A protein surface rich in lysine and arginine poses a particular problem of recognition. Its charges sit at the ends of long, flexible, well-hydrated side chains, and a partner has to compensate for the water it displaces and the motion it restricts. The site considered here, on a winged helix-turn-helix transcriptional regulator from Gammaproteobacteria, mixed such residues with threonines, acidic groups and a few nonpolar side chains.

The target sequence was: MRWIQELKTPGAIIALLAADKTLTRPQLAERIGKDIRTIGRTLAKLQQAQRIKRVGSDKAGHWEVQS

The starting design, a minibinder of 94 residues, was: SLLLEFFIFLIDELNLISAEYPESDESYTSKDLVKVVYDAVDDANLEIIMEIPLKEFKKNALSAKTKEEAKDELIKFISIVEKTYAIPSFIINN

Backbone model:
Amino acid sequence: MRWIQELKTPGAIIALLAADKTLTRPQLAERIGKDIRTIGRTLAKLQQAQRIKRVGSDKAGHWEVQS
Amino acid sequence: SLLLEFFIFLIDELNLISAEYPESDESYTSKDLVKVVYDAVDDANLEIIMEIPLKEFKKNALSAKTKEEAKDELIKFISIVEKTYAIPSFIINN
């Protein structure tokens, strides 16, 4: 199964952050092939649903993938 | 449903570009709007059933010269989605 190419944006973000929690919005957008605004909205929704959590500052922080 | 979630996204996007927030002053172009809508269609698995109205939206939105014109094209696209795909009105009002 093709990993990122077959995932929808929420699943792709979770998978990429599980592999590298320091990925930035531009890096996620590039790897997933979606607009950076799509990434931002999806990150916000995942955070609201407590699927991810921002740890640290905006510049020095990272994402923690929750169960 | 994925169709309902897509319709809600379109409404949220319309509200975003209608607002006078700092984000609306950024370089959010009609090209960016088209990409965001196409991304949402892909995430909702609606590519095939949306093909025709989506192509018309893309053509008209990319021809828009102002944010107001692009907003008008989004409004038209939302109306087409609502009517063509029989979205129940009780869902629209919730």

All structures and effects on binding described here were computational predictions, and none was measured.

At the outset, the binder's second helix supplied most of the interface, meeting target Lys8 and Thr9 and the target stretch from Gly33 to Thr38. Its first helix reached target Arg41, and an intervening loop touched target Arg37. At each step a script made one mutation in the working design, meaning the best design up to that point.

The first step introduced P22S in the binder's first helix, and the result was a predicted improvement in binding. Neither proline nor serine made a steady contact with the target, so the contacts did not explain the gain. Serine restores a backbone NH and allows more conformational freedom, which may have eased the local geometry. The mutation was carried forward.

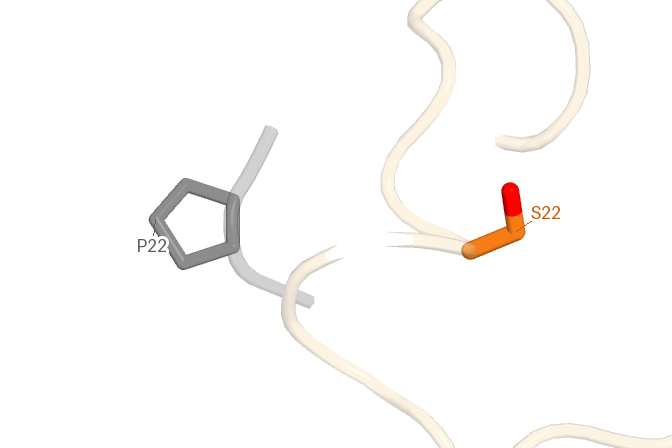
The P22S site, with the old side chain gray and the new one orange; target residues, blue in close-ups, lie too far away to be drawn here. Dashes in these pictures mark polar contacts in a single prediction; a bond that most other predictions lack is treated as absent in the text.

Next came D39Y in the second helix, and the computed verdict was a heavy loss. Binder Asp39 had rested against target Lys34 and Thr38 while hydrogen bonding to that threonine and to the backbone of target Asp35. With tyrosine, no reliable bound arrangement emerged. A large ring probably could not fit where a compact carboxylate had engaged closely spaced donors. Aspartate was retained.

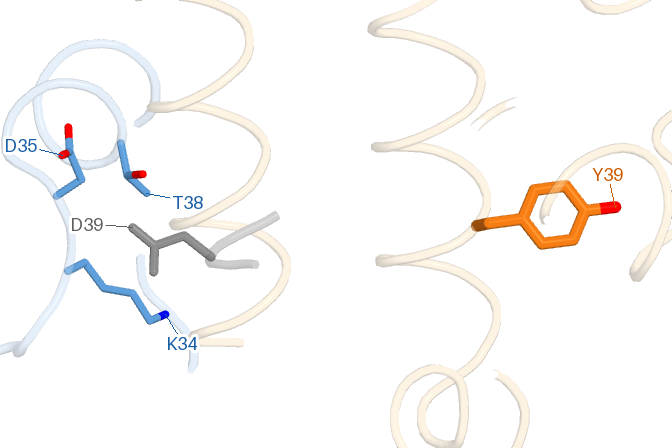
D39Y beside target Lys34, Asp35 and Thr38.

The model suggested that Y28D, in the loop between the first two helices, greatly hindered recognition of the target. Binder Tyr28 had lain against target Arg37, whereas the variant could not be placed with confidence. An acid might seem a natural partner for arginine, but an aromatic ring offers reach and a broad face for the flat guanidinium group, and aspartate presumably replaced neither. The mutation was discarded.

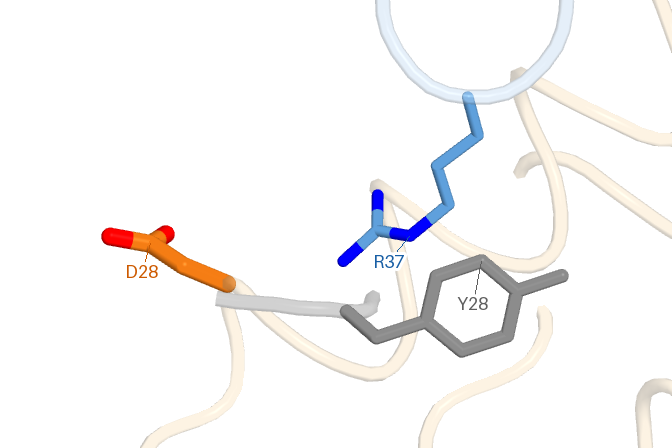
Y28D with target Arg37.

Carrying D42K in the second helix, the binder was predicted to be severely impaired relative to the working design. Binder Asp42 had formed salt bridges with target Lys8 and Lys34, and its backbone had hydrogen bonded to the former. The lysine variant had no well-defined binding mode, plausibly because it set another positive charge between those two. It was not kept.

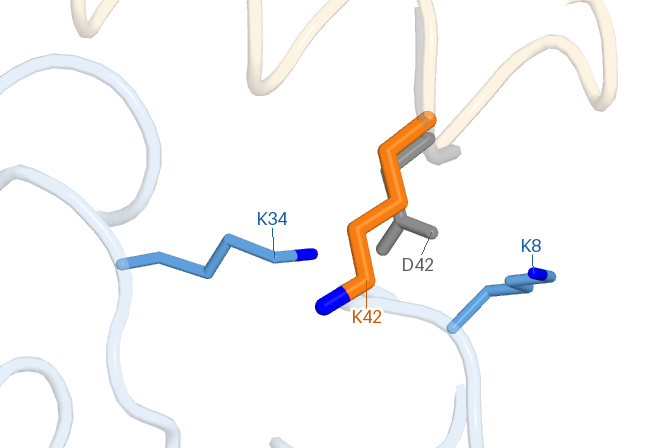
D42K with target Lys8 and Lys34.

After D43R, one position further along, the binder was expected to hold the target far more loosely than the working design did. Binder Asp43 had fitted against target Thr9, hydrogen bonding to both its side chain and backbone, and had paired with target Lys34. Arginine left the geometry of the complex uncertain. Exchanging a short anionic acceptor for a long cationic donor probably defeated all these interactions together, and the aspartate stayed.

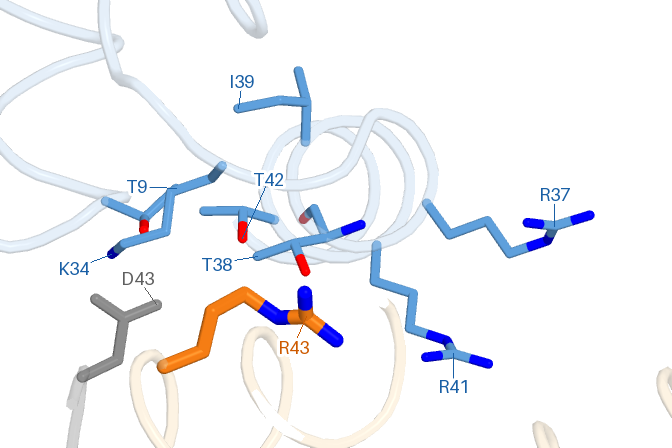
D43R among target residues including Thr9, Lys34 and Thr38.

Introducing S18K in the first helix gave a large improvement in predicted binding. Neither side chain touched the target steadily, but the interface shifted elsewhere. Binder Phe6 and Phe9 settled against target Leu7, and binder Asp12 gained a salt bridge to target Lys45. In exchange, Phe9 left target Arg41, and binder Asn45 and the backbone of binder Asp42 gave up hydrogen bonds to target Lys8. The lysine apparently acted indirectly, perhaps by altering how the first helix was seated. S18K joined P22S in the working design.

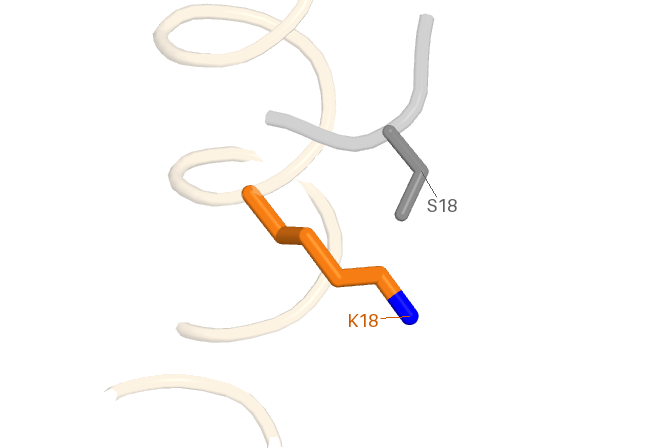
The S18K site, with no target residue near enough to be drawn.

For D39A in the second helix, the computed verdict was a large loss. Alanine still touched target Lys34 but could not keep the hydrogen bonds to target Thr38 and the Asp35 backbone. Binder Lys35 also lost its bond to target Gly33, and binder Val36 its contact with target Arg37, although binder Glu13 gained packing against target Arg41. Since both a small and a large replacement had fared badly, the carboxylate's own bonding seemed to matter. Alanine was rejected.

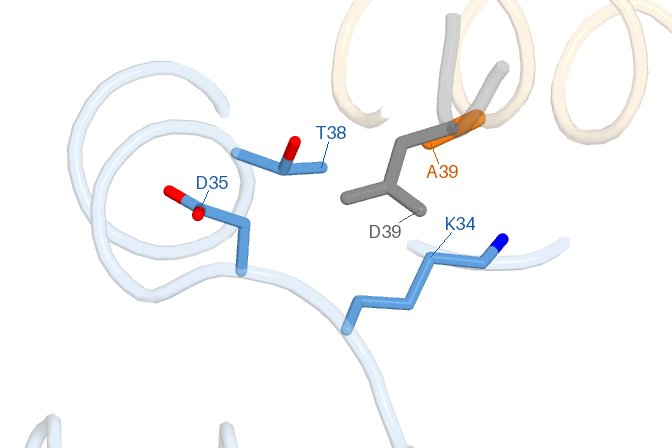
D39A with target Lys34, Asp35 and Thr38.

According to the model, L2K near the start of the first helix strongly hindered recognition. Binder Leu2 had leaned on target Glu6, and lysine found no lasting partner despite its complementary charge. The contacts with target Leu7 and Lys45 acquired with S18K disappeared, while the earlier hydrogen bonds to target Lys8 returned. This reversal suggested that leucine helped hold the helix in its newer seating. The working design kept Leu2.

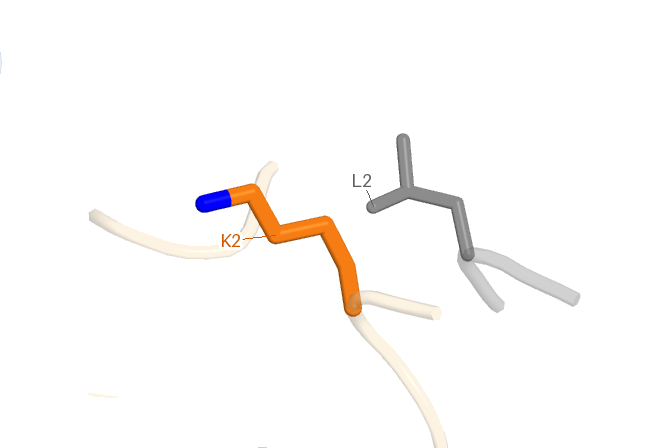
The L2K site, with no target residue within drawing distance.

With K83S in the fourth helix, the binder was essentially unchanged in predicted binding. Neither residue had a steady contact with the target. A salt bridge appeared elsewhere, between binder Glu47 and target Lys8, but brought no evident benefit, as is common for ion pairs that compete with water. The mutation was not adopted.

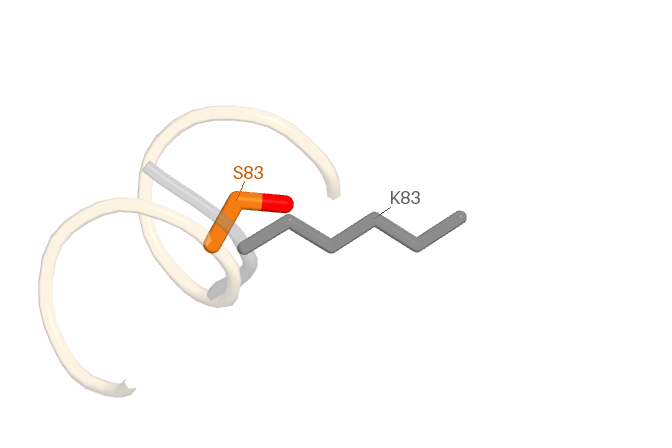
The K83S site, with no target residue close enough to appear.

Following K35Y in the second helix, the modelled hold on the target was much looser than that of the working design. Binder Lys35 had donated a hydrogen bond to the backbone of target Gly33 and lain alongside target Asp35. The tyrosine variant yielded no dependable complex. A flexible amine probably suited this loop, with its carbonyl and nearby acid, better than a rigid phenol did. Lysine remained.

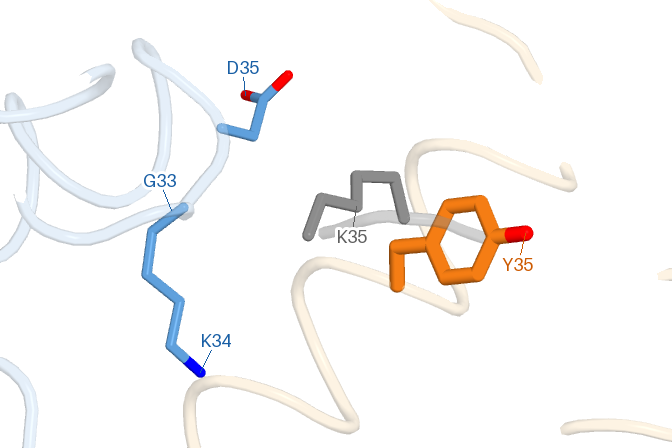
K35Y beside target Gly33, Lys34 and Asp35.

Introducing A44E at the end of the second helix brought a steep decline in predicted binding. Binder Ala44 had only grazed target Leu7, yet with glutamate the binder had no convincing placement. The slight contact may have concealed a tight space, where a larger, charged group would be crowded and poorly hydrated. The mutation was dropped.

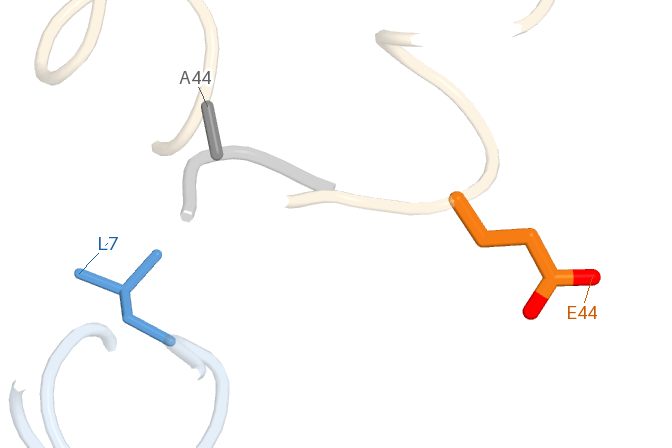
A44E with target Leu7.

The next step tested L16V in the first helix, and the predicted verdict was a loss. Both leucine and valine touched target Arg41, so no broken contact accounted for it. Valine is shorter and less favorable in helices, and it may have covered the arginine less well or weakened the local structure. Leucine was retained.

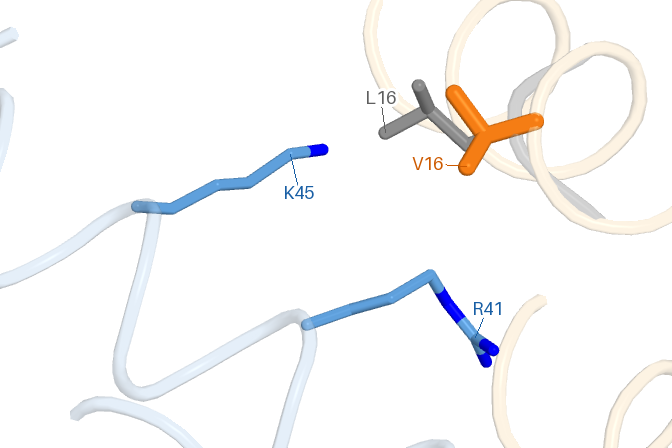
L16V with target Arg41 and Lys45.

The model indicated that E13K, also in the first helix, severely hindered recognition. Binder Glu13 had bridged target Arg41 and Lys45, and after the charge reversal no trustworthy bound arrangement was found. The likely cause was that attraction to both basic residues had become repulsion. The glutamate stayed.

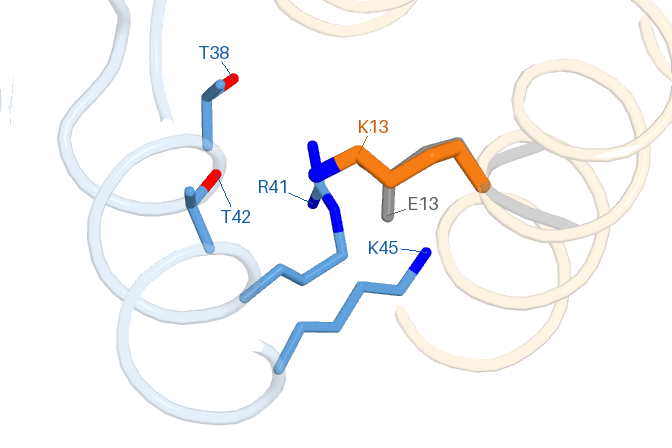
E13K with target Thr38, Arg41, Thr42 and Lys45.

Bearing V36M in the second helix, the binder was impaired in computed binding relative to the working design. Methionine touched target Asp35 and Arg37, as valine had, but binder Asp32, a turn away, lost both its packing and its salt bridge with that arginine. The longer side chain may have kept its own contacts at its neighbor's expense. It was not carried forward.

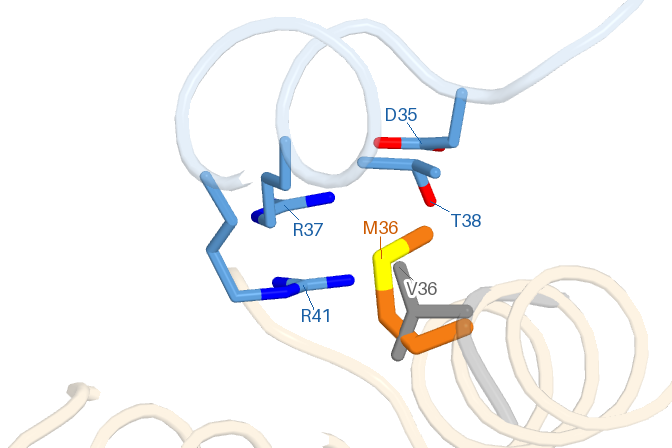
V36M among target Asp35, Arg37, Thr38 and Arg41.

After D42Y in the second helix, the binder was predicted to hold on about as tightly as the working design. The salt bridges to target Lys8 and Lys34 vanished, and binder Phe6 and Phe9 left target Leu7. Meanwhile the tyrosine's backbone and binder Asn45 formed hydrogen bonds to target Lys8, which may have compensated. Although D42K had been tested in an earlier design, the comparison suggested that avoiding positive charge here mattered more than keeping the acid. The working design retained Asp42.

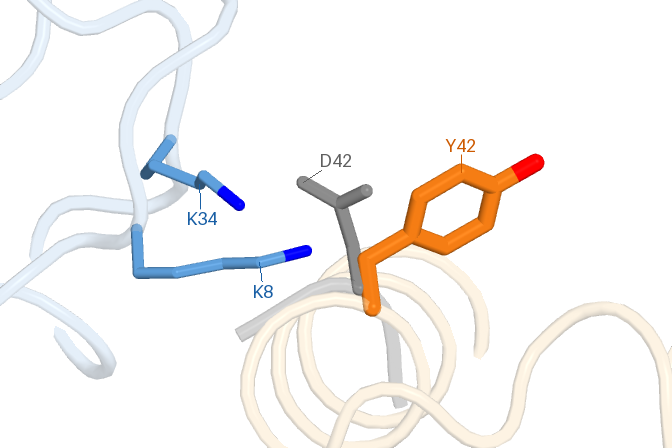
D42Y with target Lys8 and Lys34.

Introducing V36E in the second helix produced a large decline in modelled binding. Glutamate preserved valine's contacts and added a hydrogen bond to target Thr38 and a salt bridge to target Arg41, while binder Glu47 paired with target Lys8. However, the new carboxylate lay close to that of target Asp35, and binder Asp32 no longer rested against target Arg37. Repulsion and the cost of dehydrating a charge probably outweighed the added bonds. Valine was kept.

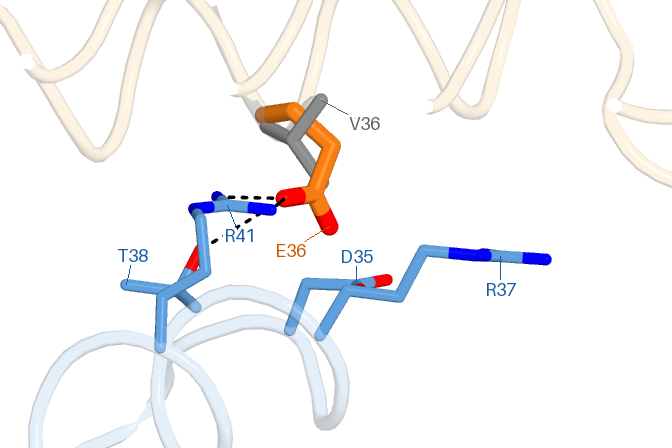
V36E among target Asp35, Arg37, Thr38 and Arg41.

For D32E in the second helix, the computed verdict was neutral. Glutamate kept the salt bridge to target Arg37 and avoided aspartate's close approach to target Asp35. It also gave up packing against the arginine, and binder Lys35 ceased to lie against target Asp35. These small changes may have cancelled, and the mutation was not adopted.

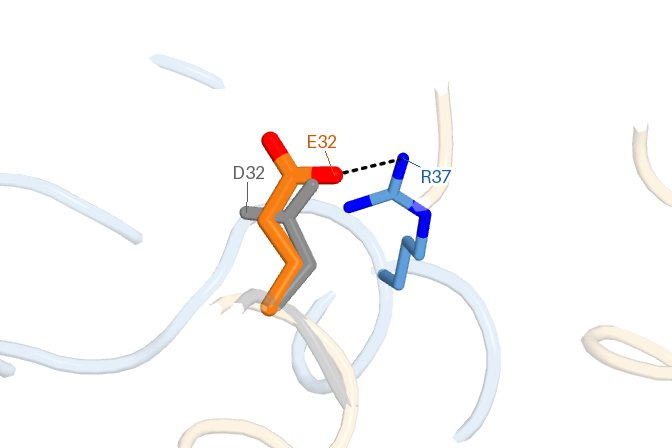
D32E with target Arg37.

The best design overall thus carried P22S and S18K, and its predicted binding was far better than that of the starting design.

Its sequence was: SLLLEFFIFLIDELNLIKAEYSESDESYTSKDLVKVVYDAVDDANLEIIMEIPLKEFKKNALSAKTKEEAKDELIKFISIVEKTYAIPSFIINN

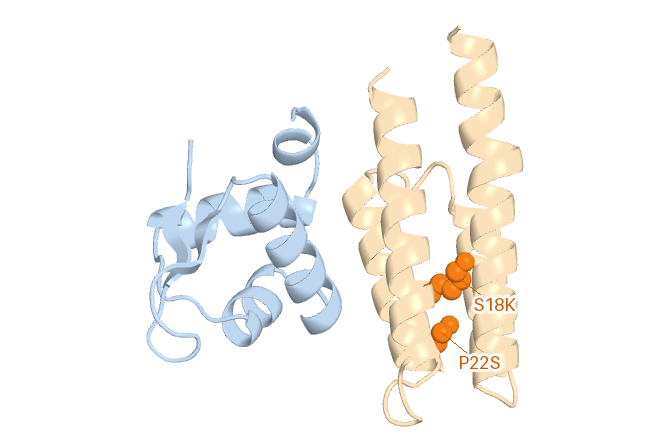
The final complex, with the target pale blue, the binder pale orange, and binder Lys18 and Ser22 as orange spheres.

Taken together, the predictions favored a binder that met this basic surface with precisely placed acids. In the second helix, Asp39 served target Thr38 and the Asp35 backbone, and Asp43 served target Thr9 and Lys34. In the first helix, Glu13 spanned target Arg41 and Lys45, supported by binder Asp12 and Glu20, which were never varied. Binder position 32 accepted either acid opposite target Arg37, and position 42 tolerated tyrosine. The target loop around Gly33 and Asp35 was better matched by lysine than by tyrosine at binder position 35.

Between the charges, the predictions favored well-fitted aromatic and aliphatic groups on the binder: Tyr28 and Val36 against target Arg37, Leu16 against target Arg41, Leu2 against target Glu6, and a small Ala44 beside target Leu7. They disfavored positive charge at binder positions 2, 13, 42 and 43, acids at 28, 36 and 44, and the changes of size tried at 16, 36 and 39. Both gains came from residues without steady target contact, Ser22 and Lys18, so the favored course was to preserve the chemistry of the contact face while exploring the positions that might govern how it was presented.